# Antibody Fv designs against a bacterial nucleotidyltransferase

Target, a bacterial nucleotidyltransferase: MERLKQRIALAKKALITLQELENEPESKVRRDASIQRFEYSFEAMWKLAKQYLNEIEGLDIGSPKGVIRACFQVNILTHAQAQQALTMADDRNLISHTYNEFLAEEIYGRIKDYQILMWDWLNQLAKSLDRTQLPPK

Starting Fv, with heavy (HC) and light (LC) chains each numbered sequentially: VH: QITLKESGPTLVKPTQTLTLTCTFSGFSLSDDDINVSWIRQPPGKALEWLASIYSENLKFNNPSLKSRLTVTKDTSKNQVVLTMTNMDPVDTATYYCARSNDGKYEIYTFDVWGQGTLVTVSS VL: DIQMTQSPSSLSTSVGDRVTITCRASQGISSSLAWYQQKPGKAPKLLIYAASTLESGVASRFSGSGSGTDFTFTISSLQPEDVATYFCQQNDRSPVTFGQGTKLEIK

This is the structural model for those sequences.
Amino acid sequence: MERLKQRIALAKKALITLQELENEPESKVRRDASIQRFEYSFEAMWKLAKQYLNEIEGLDIGSPKGVIRACFQVNILTHAQAQQALTMADDRNLISHTYNEFLAEEIYGRIKDYQILMWDWLNQLAKSLDRTQLPPK
Amino acid sequence: QITLKESGPTLVKPTQTLTLTCTFSGFSLSDDDINVSWIRQPPGKALEWLASIYSENLKFNNPSLKSRLTVTKDTSKNQVVLTMTNMDPVDTATYYCARSNDGKYEIYTFDVWGQGTLVTVSS
Amino acid sequence: DIQMTQSPSSLSTSVGDRVTITCRASQGISSSLAWYQQKPGKAPKLLIYAASTLESGVASRFSGSGSGTDFTFTISSLQPEDVATYFCQQNDRSPVTFGQGTKLEIK
């Protein structure tokens, strides 16, 4: 439980850094910063979801795509969100293994939608966690 | 060509455990996007999703039947096995295995089905 | 669980007629709906996914439309080989659920 709250805080911090780039003019520097912040935001987000699945649902899943599929199964993500999240995981893998200018522009074009998705995903996990909490004493 | 075929007993007695095997060809479960699912159709009723397996570490059961169902795979034989405990006459149905490919279609869109096997539960 | 209700439960019509089958979800499912054809003694066959996307190799006389809770499956001109039961399926939420089917026959 304390570990889940810590992971929520970490994921929020990461997503805020990504969102803050909206205040910057378009440039290759903003694009490359957005891709880097997307990378660590995705890492924080799927590890938060992994921890949630382990502590709340009793599932031990070791891959980002597996975590996304399980989040659909436990109704944290709808179908549309899960489909988009699977594409997001593929883009994350592409960045790690095959980075070039063309790929950077393609992924950058999707980052705003991924940011929105990750905020929605985080909020769904946080809401579900609150429902499992006992009332304050 | 992608095929799936169900095999196993056609008659079981109440309380017995049902074991069904889905033998498939033309694809591999090493592909992260693919699952094999078990779906049944009781006579005159709607199809019901039972269970799905992507890998031994990523499998899901319908919550209404969760404690009764076990799904496993044997990658070397291209087989998925469903085990269903404590069979009852209401479990009489045609049992299908089917493939979903999340990379080509939507999650749990079943593009290829087996022919099905009727399992009757009676004393 | 999302309940899927099909209408009509059975339909008998003539070759060349336009056929319309509806499917209603008990709550919004966006466009996460598939249509299957099951001929007697055969496995189900995927016809349409994402409410309106025709599967490869499926005849163009088949179409689907709708979003939210109300969906329609259409055969523009019925052929003899279209005698089958047709099912909708939602894949928006787990567990995925199916309509009870519509049996289509020729007069």
């Amino acid at each position: 439980m304390e570990r889940l709250k810590q992971r929520i805080a970490l994921a929020k911090k990461a997503l805020i850094t990504l969102q803050e780039l909206e205040n910057e003019p378009e440039s290759k520097v903003r694009r490359d910063a957005s891709i880097q912040r997307f990378e660590y935001s995705f890492e924080a987000m799927w590890k938060l979801a992994k921890q949630y699945l382990n502590e709340i649902e009793g599932l031990d899943i070791g891959s980002p795509k597996g975590v996304i599929r399980a989040c659909f199964q436990v109704n944290i993500l709808t179908h549309a969100q899960a489909q988009q999240a699977l594409t997001m995981a593929d883009d994350r893998n592409l960045i790690s293994h095959t980075y070039n200018e063309f790929l950077a522009e393609e992924i950058y074009g999707r980052i705003k939608d991924y940011q929105i998705l990750m905020w929605d995903w985080l909020n769904q996990l946080a809401k579900s966690l609150d429902r499992t909490q006992l009332p304050p004493k | 060509q992608i095929t799936l075929k169900e095999s196993g007993p056609t008659l079981v007695k109440p309380t017995q455990t049902l074991t069904l095997t889905c033998t498939f060809s033309g694809f591999s479960l090493s592909d992260d996007d693919i699952n094999v699912s078990w779906i049944r159709q009781p006579p005159g009723k709607a199809l019901e999703w039972l269970a799905s397996i992507y890998s031994e570490n990523l499998k899901f059961n319908n919550p209404s039947l969760k404690s009764r169902l076990t799904v496993t795979k044997d990658t070397s034989k291209n087989q998925v096995v469903l085990t269903m405990t404590n069979m009852d006459p209401v479990d009489t149905a045609t049992y299908y295995c089917a493939r979903s490919n999340d990379g080509k279609y939507e999650i749990y869109t079943f593009d290829v089905w087996g022919q099905g096997t009727l399992v009757t539960v009676s004393s | 669980d999302i309940q899927m209700t099909q209408s009509p439960s059975s339909l008998s019509t003539s070759v060349g007629d336009r056929v319309t089958i509806t499917c209603r979800a008990s709550q919004g499912i966006s466009s996460s709906l598939a249509w299957y054809q099951q001929k007697p003694g055969k496995a189900p066959k995927l016809l349409i996914y994402a409410a309106s996307t025709l599967e490869s190799g499926v005849a163009s006389r088949f179409s689907g439309s709708g979003s939210g809770t109300d969906f329609t499956f259409t055969i523009s001109s019925l052929q003899p080989e279209d005698v089958a039961t047709y099912f909708c399926q939602q894949n928006d939420r787990s567990p995925v659920t199916f309509g009870q089917g519509t049996k289509l026959e020729i007069k």

All structures and rankings here were computed, and none was measured experimentally.

## HC D32K/L58K

In the starting Fv, which served as the first baseline, HC D32 made a backbone hydrogen bond to target R69, and HC L58 lay against target I61, G66 and R69. With lysine at both positions, the design ranked far lower. No reliable complex was predicted, but the added positive charge may have repelled target R69.

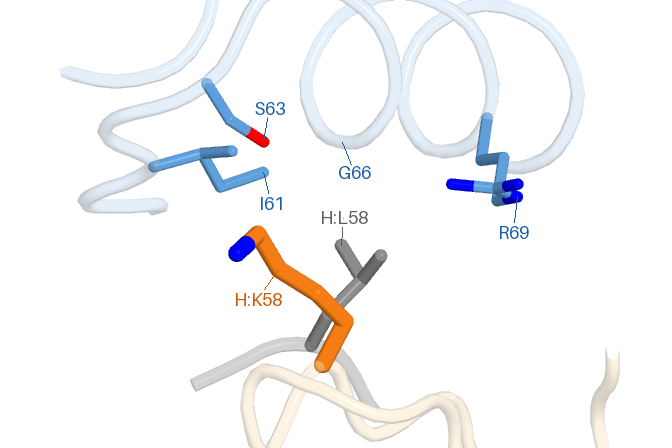
HC L58K beside target I61, S63, G66 and R69, with the old side chain in gray, the new one in orange and target residues in blue. Only one of the repeated predictions is pictured each time, with dashes for its possible hydrogen bonds; only those that persist from model to model count as bonds in the text.

## HC L58Y/F60H

Tyrosine replaced HC L58 on the same patch, and histidine replaced HC F60, which rested on target A70 and Q73. This pair ranked lower than the baseline, and its placement on the target was uncertain. Tyrosine may have been too bulky, or histidine too polar to stand in for phenylalanine.

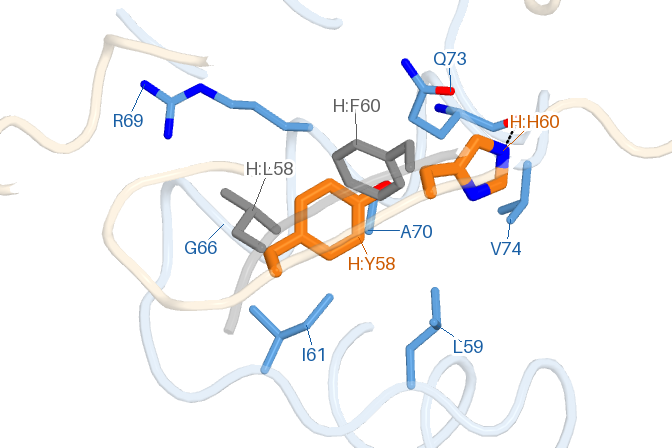
HC L58Y/F60H with target L59, I61, G66, R69, A70, Q73 and V74.

## HC L58I and LC S94W

HC L58, over target I61, G66 and R69, became isoleucine. LC S94, which hydrogen-bonded to target Q73 and made a backbone hydrogen bond to target N75, became tryptophan. The result ranked far lower, with no dependable model of the complex. A large indole probably fitted poorly in the serine's place, although isoleucine's different branching could also have mattered.

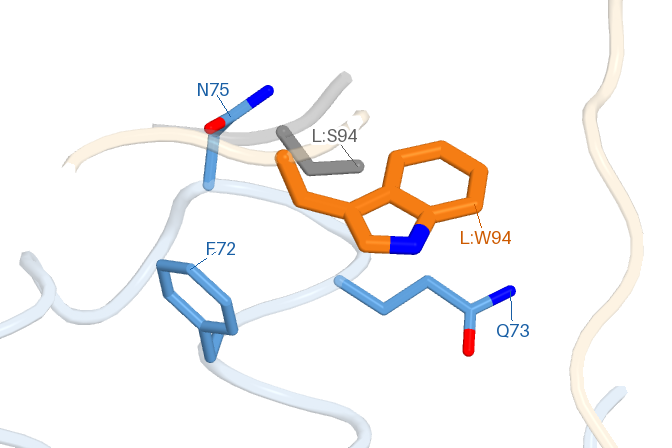
LC S94W near target F72, Q73 and N75.

## HC I107L and LC N91I

Leucine replaced HC I107, which touched target F72, A82, Q83 and L86 and made a backbone hydrogen bond to Q83. Isoleucine replaced LC N91, which only grazed target F72 and H79. The design ranked higher and became the baseline.

Both new residues lay against target H79, and HC L107 made backbone hydrogen bonds to target H79 and Q83. LC S94 also gained contact with target F72. A snugger nonpolar enclosure of the histidine was the likely benefit, though neither substitution was tested alone.

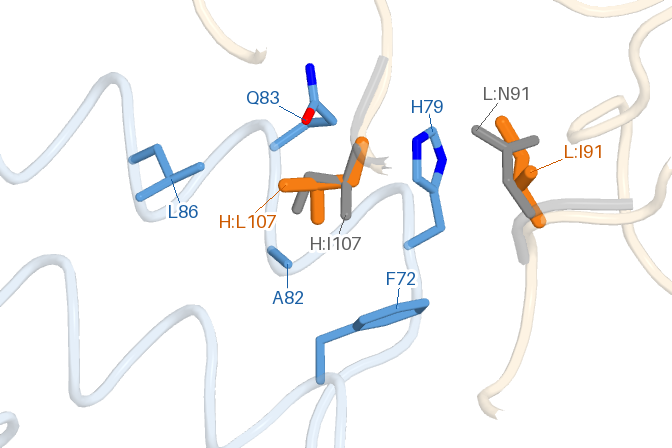
HC I107L and LC N91I among target F72, H79, A82, Q83 and L86.

## HC D102E/Y105H

HC D102, salt-bridged to target R69, was lengthened to glutamate, while HC Y105, which made a backbone hydrogen bond to target Q83, became histidine. Together they ranked higher, and both were carried forward.

HC E102 kept the salt bridge. HC H105 only brushed target Q83, but neighboring HC E106 now settled against that residue. The longer acid may have reached the arginine more comfortably, or the loop may have seated better.

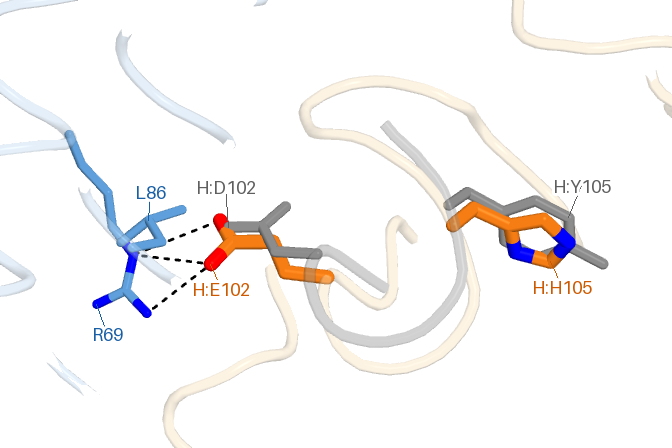
HC D102E/Y105H with target R69 and L86.

## HC Y54Q and LC S32T

This design put glutamine in place of HC Y54, which leaned on target R69, and threonine in place of LC S32, which touched and hydrogen-bonded to target H79. It ranked far lower.

HC Q54 hardly reached the arginine, and LC T32 kept contact with the histidine but lost the hydrogen bond. The salt bridge from HC D33 to target K65 also disappeared, and nearby packing shifted. Losing either the aromatic face or the serine's hydrogen bond could have loosened the interface.

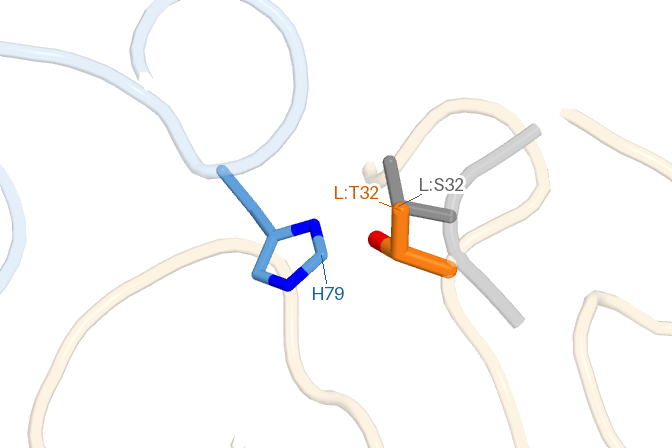
LC S32T next to target H79.

## HC S30D/S55A

HC S30 and S55, neither in steady contact with the target, became aspartate and alanine. The design ranked about level with the baseline and was not kept. The new residues formed no lasting contacts either, which probably explained the indifference. A new salt bridge between HC D32 and target R69 brought no evident advantage.

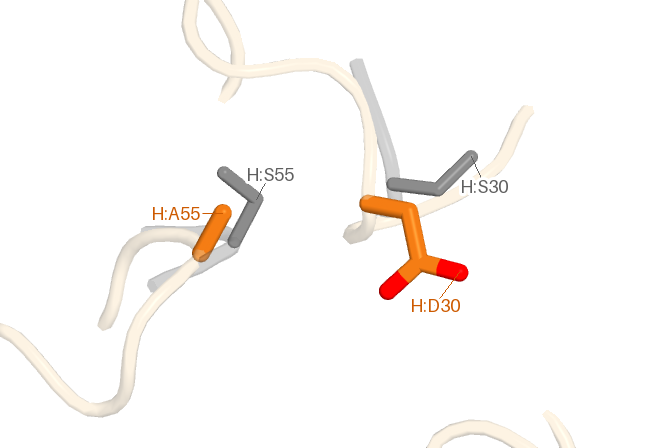
HC S30D/S55A, with no target residue near enough to draw.

## HC N35A and LC I91Y

Alanine replaced HC N35, which had no consistent target contact, and tyrosine replaced LC I91, which sat against target H79. The combination ranked lower. LC Y91 still touched the histidine, but HC L107 lost its packing against target Q83. The larger ring may have nudged the HC loop, or HC N35 may have supported the Fv internally.

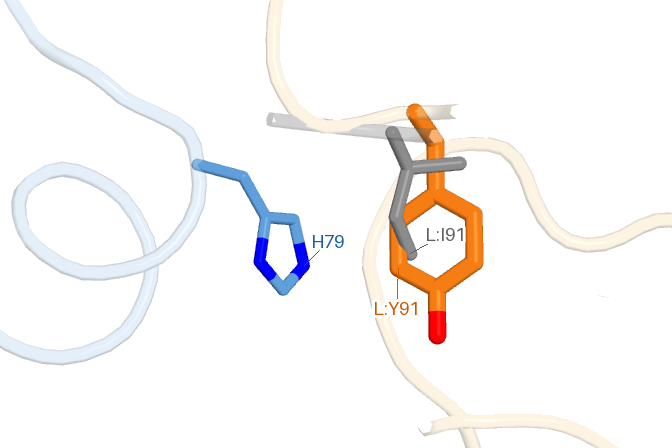
LC I91Y beside target H79.

## HC Y108G and LC I91V

HC Y108, which lay against target F72 and hydrogen-bonded to target Q73, became glycine, and LC I91, on target H79, became valine. Against the baseline, this ranked lower.

LC V91 still reached the histidine, but HC G108 held no stable contact, and LC S94 lost touch with target F72. Removal of the tyrosine seemed the likelier cause, since glycine offers no side chain and makes a loop more flexible.

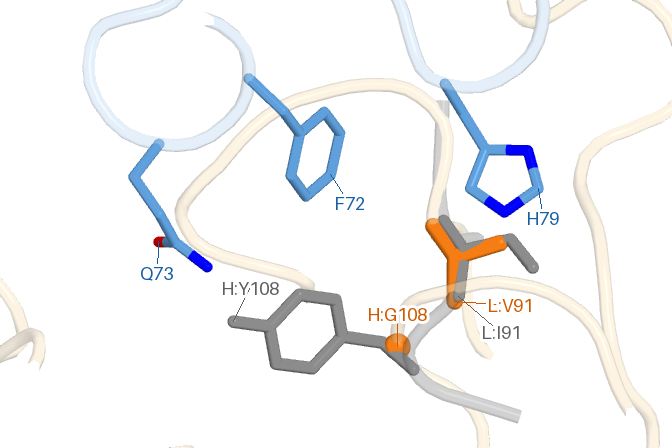
HC Y108G and LC I91V with target F72, Q73 and H79.

## HC D33N/Y108D

Asparagine replaced HC D33, the salt-bridge partner of target K65 and R69, and aspartate replaced HC Y108 at target F72 and Q73. The design ranked far lower.

HC N33 made only a hydrogen bond to target K65. HC D108 still hydrogen-bonded to target Q73 but no longer covered F72. Hydrogen bonds alone apparently could not make up for the lost charge pairing and aromatic packing.

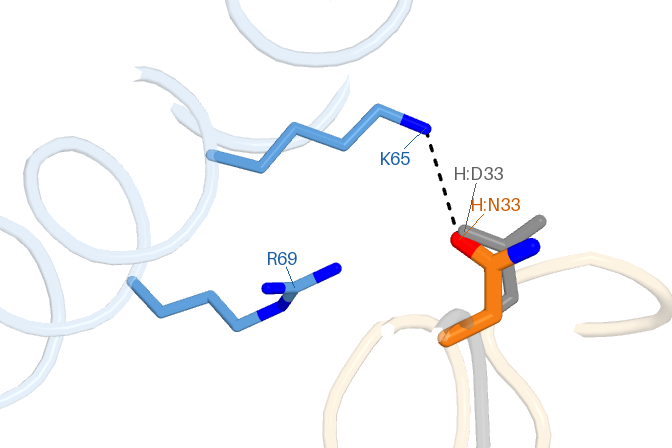
HC D33N facing target K65 and R69.

## HC L58D/Y108S

HC L58, on target I61, G66 and R69, was changed to aspartate, and HC Y108, on target F72 and Q73, to serine. These substitutions ranked lower.

Both shorter side chains merely skimmed the target. HC D33 lost its bridge to target R69 and approached the like-charged target D90, although HC D32 gained a bridge to target K65. HC E106 and L107 also lost some packing. The Fv probably shifted once the larger side chains were gone.

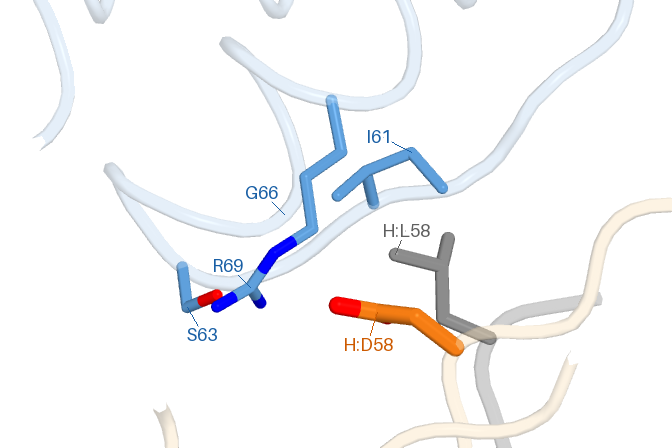
HC L58D near target I61, S63, G66 and R69.

## HC Y54D and LC S94Y

Aspartate took the place of HC Y54 beside target R69. Tyrosine took that of LC S94, which touched target F72 and had hydrogen bonds to target Q73 and N75. The design ranked far lower, and no trustworthy arrangement of the complex emerged. An acid may have been a poor substitute for a ring against the arginine, or the new tyrosine may have crowded the serine's site.

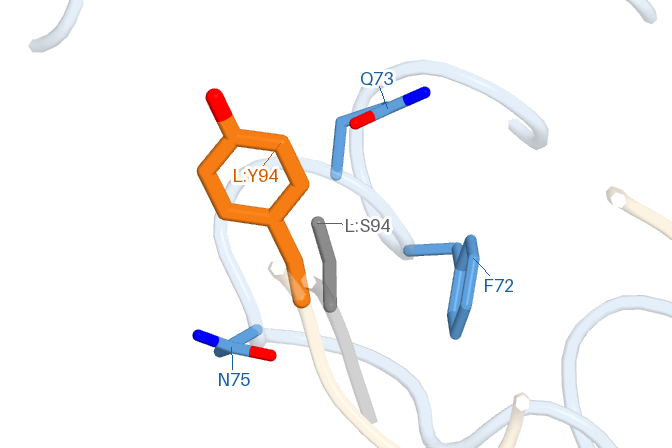
LC S94Y with target F72, Q73 and N75.

## HC K104E/T109V

HC K104 and T109, both in CDR-H3 and without persistent target contacts, became glutamate and valine. This design ranked higher and took over as the baseline. Neither new residue engaged the target steadily, so contacts did not explain the gain. A more negative loop may have suited target K65 and R69 at a distance, or valine may have steadied the loop.

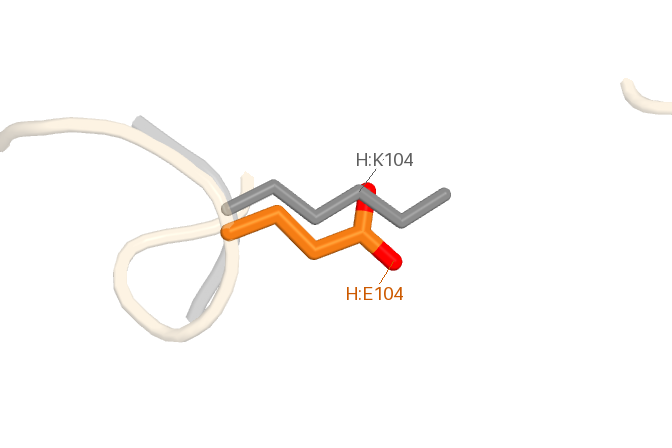
HC K104E, with no target residue close enough to show.

## HC Y54Q/E106Y

Glutamine replaced HC Y54 at target R69, and tyrosine replaced HC E106, which rested on target H79 and Q83. The pair ranked far lower.

HC Y106 kept the glutamate's contacts, but HC Q54 scarcely met target R69. HC F60 also lost that arginine, and HC D33 lost its bridges to target K65 and R69. The resemblance to the earlier HC Y54Q design suggested that the tyrosine helped organize this basic patch, though it was never changed alone.

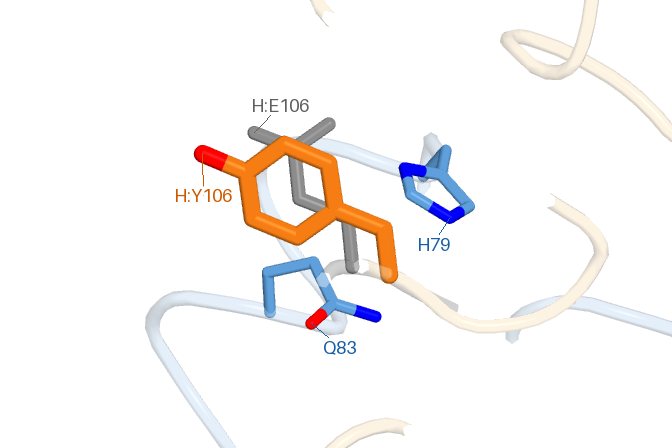
HC E106Y beside target H79 and Q83.

## HC D102E/K104E/Y105H/I107L/T109V and LC N91I

The best design overall carried these substitutions. It ranked far higher than the starting Fv, and its interface was predicted with confidence.

Final sequence: VH: QITLKESGPTLVKPTQTLTLTCTFSGFSLSDDDINVSWIRQPPGKALEWLASIYSENLKFNNPSLKSRLTVTKDTSKNQVVLTMTNMDPVDTATYYCARSNEGEHELYVFDVWGQGTLVTVSS VL: DIQMTQSPSSLSTSVGDRVTITCRASQGISSSLAWYQQKPGKAPKLLIYAASTLESGVASRFSGSGSGTDFTFTISSLQPEDVATYFCQQIDRSPVTFGQGTKLEIK

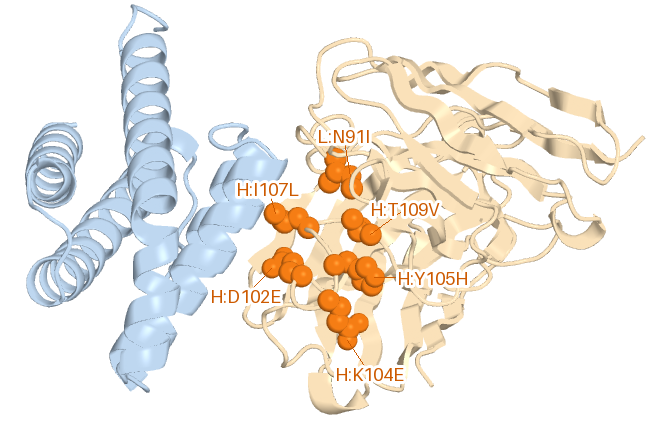
The whole final complex, with the target in pale blue, the Fv in pale orange and side chains that differ from the start as orange spheres.

## What the predictions favored

Around target K65 and R69, the predictions favored acids at HC 33 and 102, flanked by aromatic rings at HC 54 and 60 and leucine at HC 58. At target F72, Q73 and N75, they favored tyrosine at HC 108 and a small hydrogen-bonding serine at LC 94. Target H79 and Q83 were best served by aliphatic HC L107 and LC I91 alongside HC E106, with LC S32 and the LC D92 backbone hydrogen-bonding to the histidine. Outside the direct contacts, HC E104 with V109 was preferred.

Because substitutions came in pairs, the cautions for single positions remained inferences. The predictions argued against adding lysines near target R69, neutralizing HC D33, replacing HC L58, removing the ring at HC 54 or 108, and putting bulky aromatics at LC 91 or 94.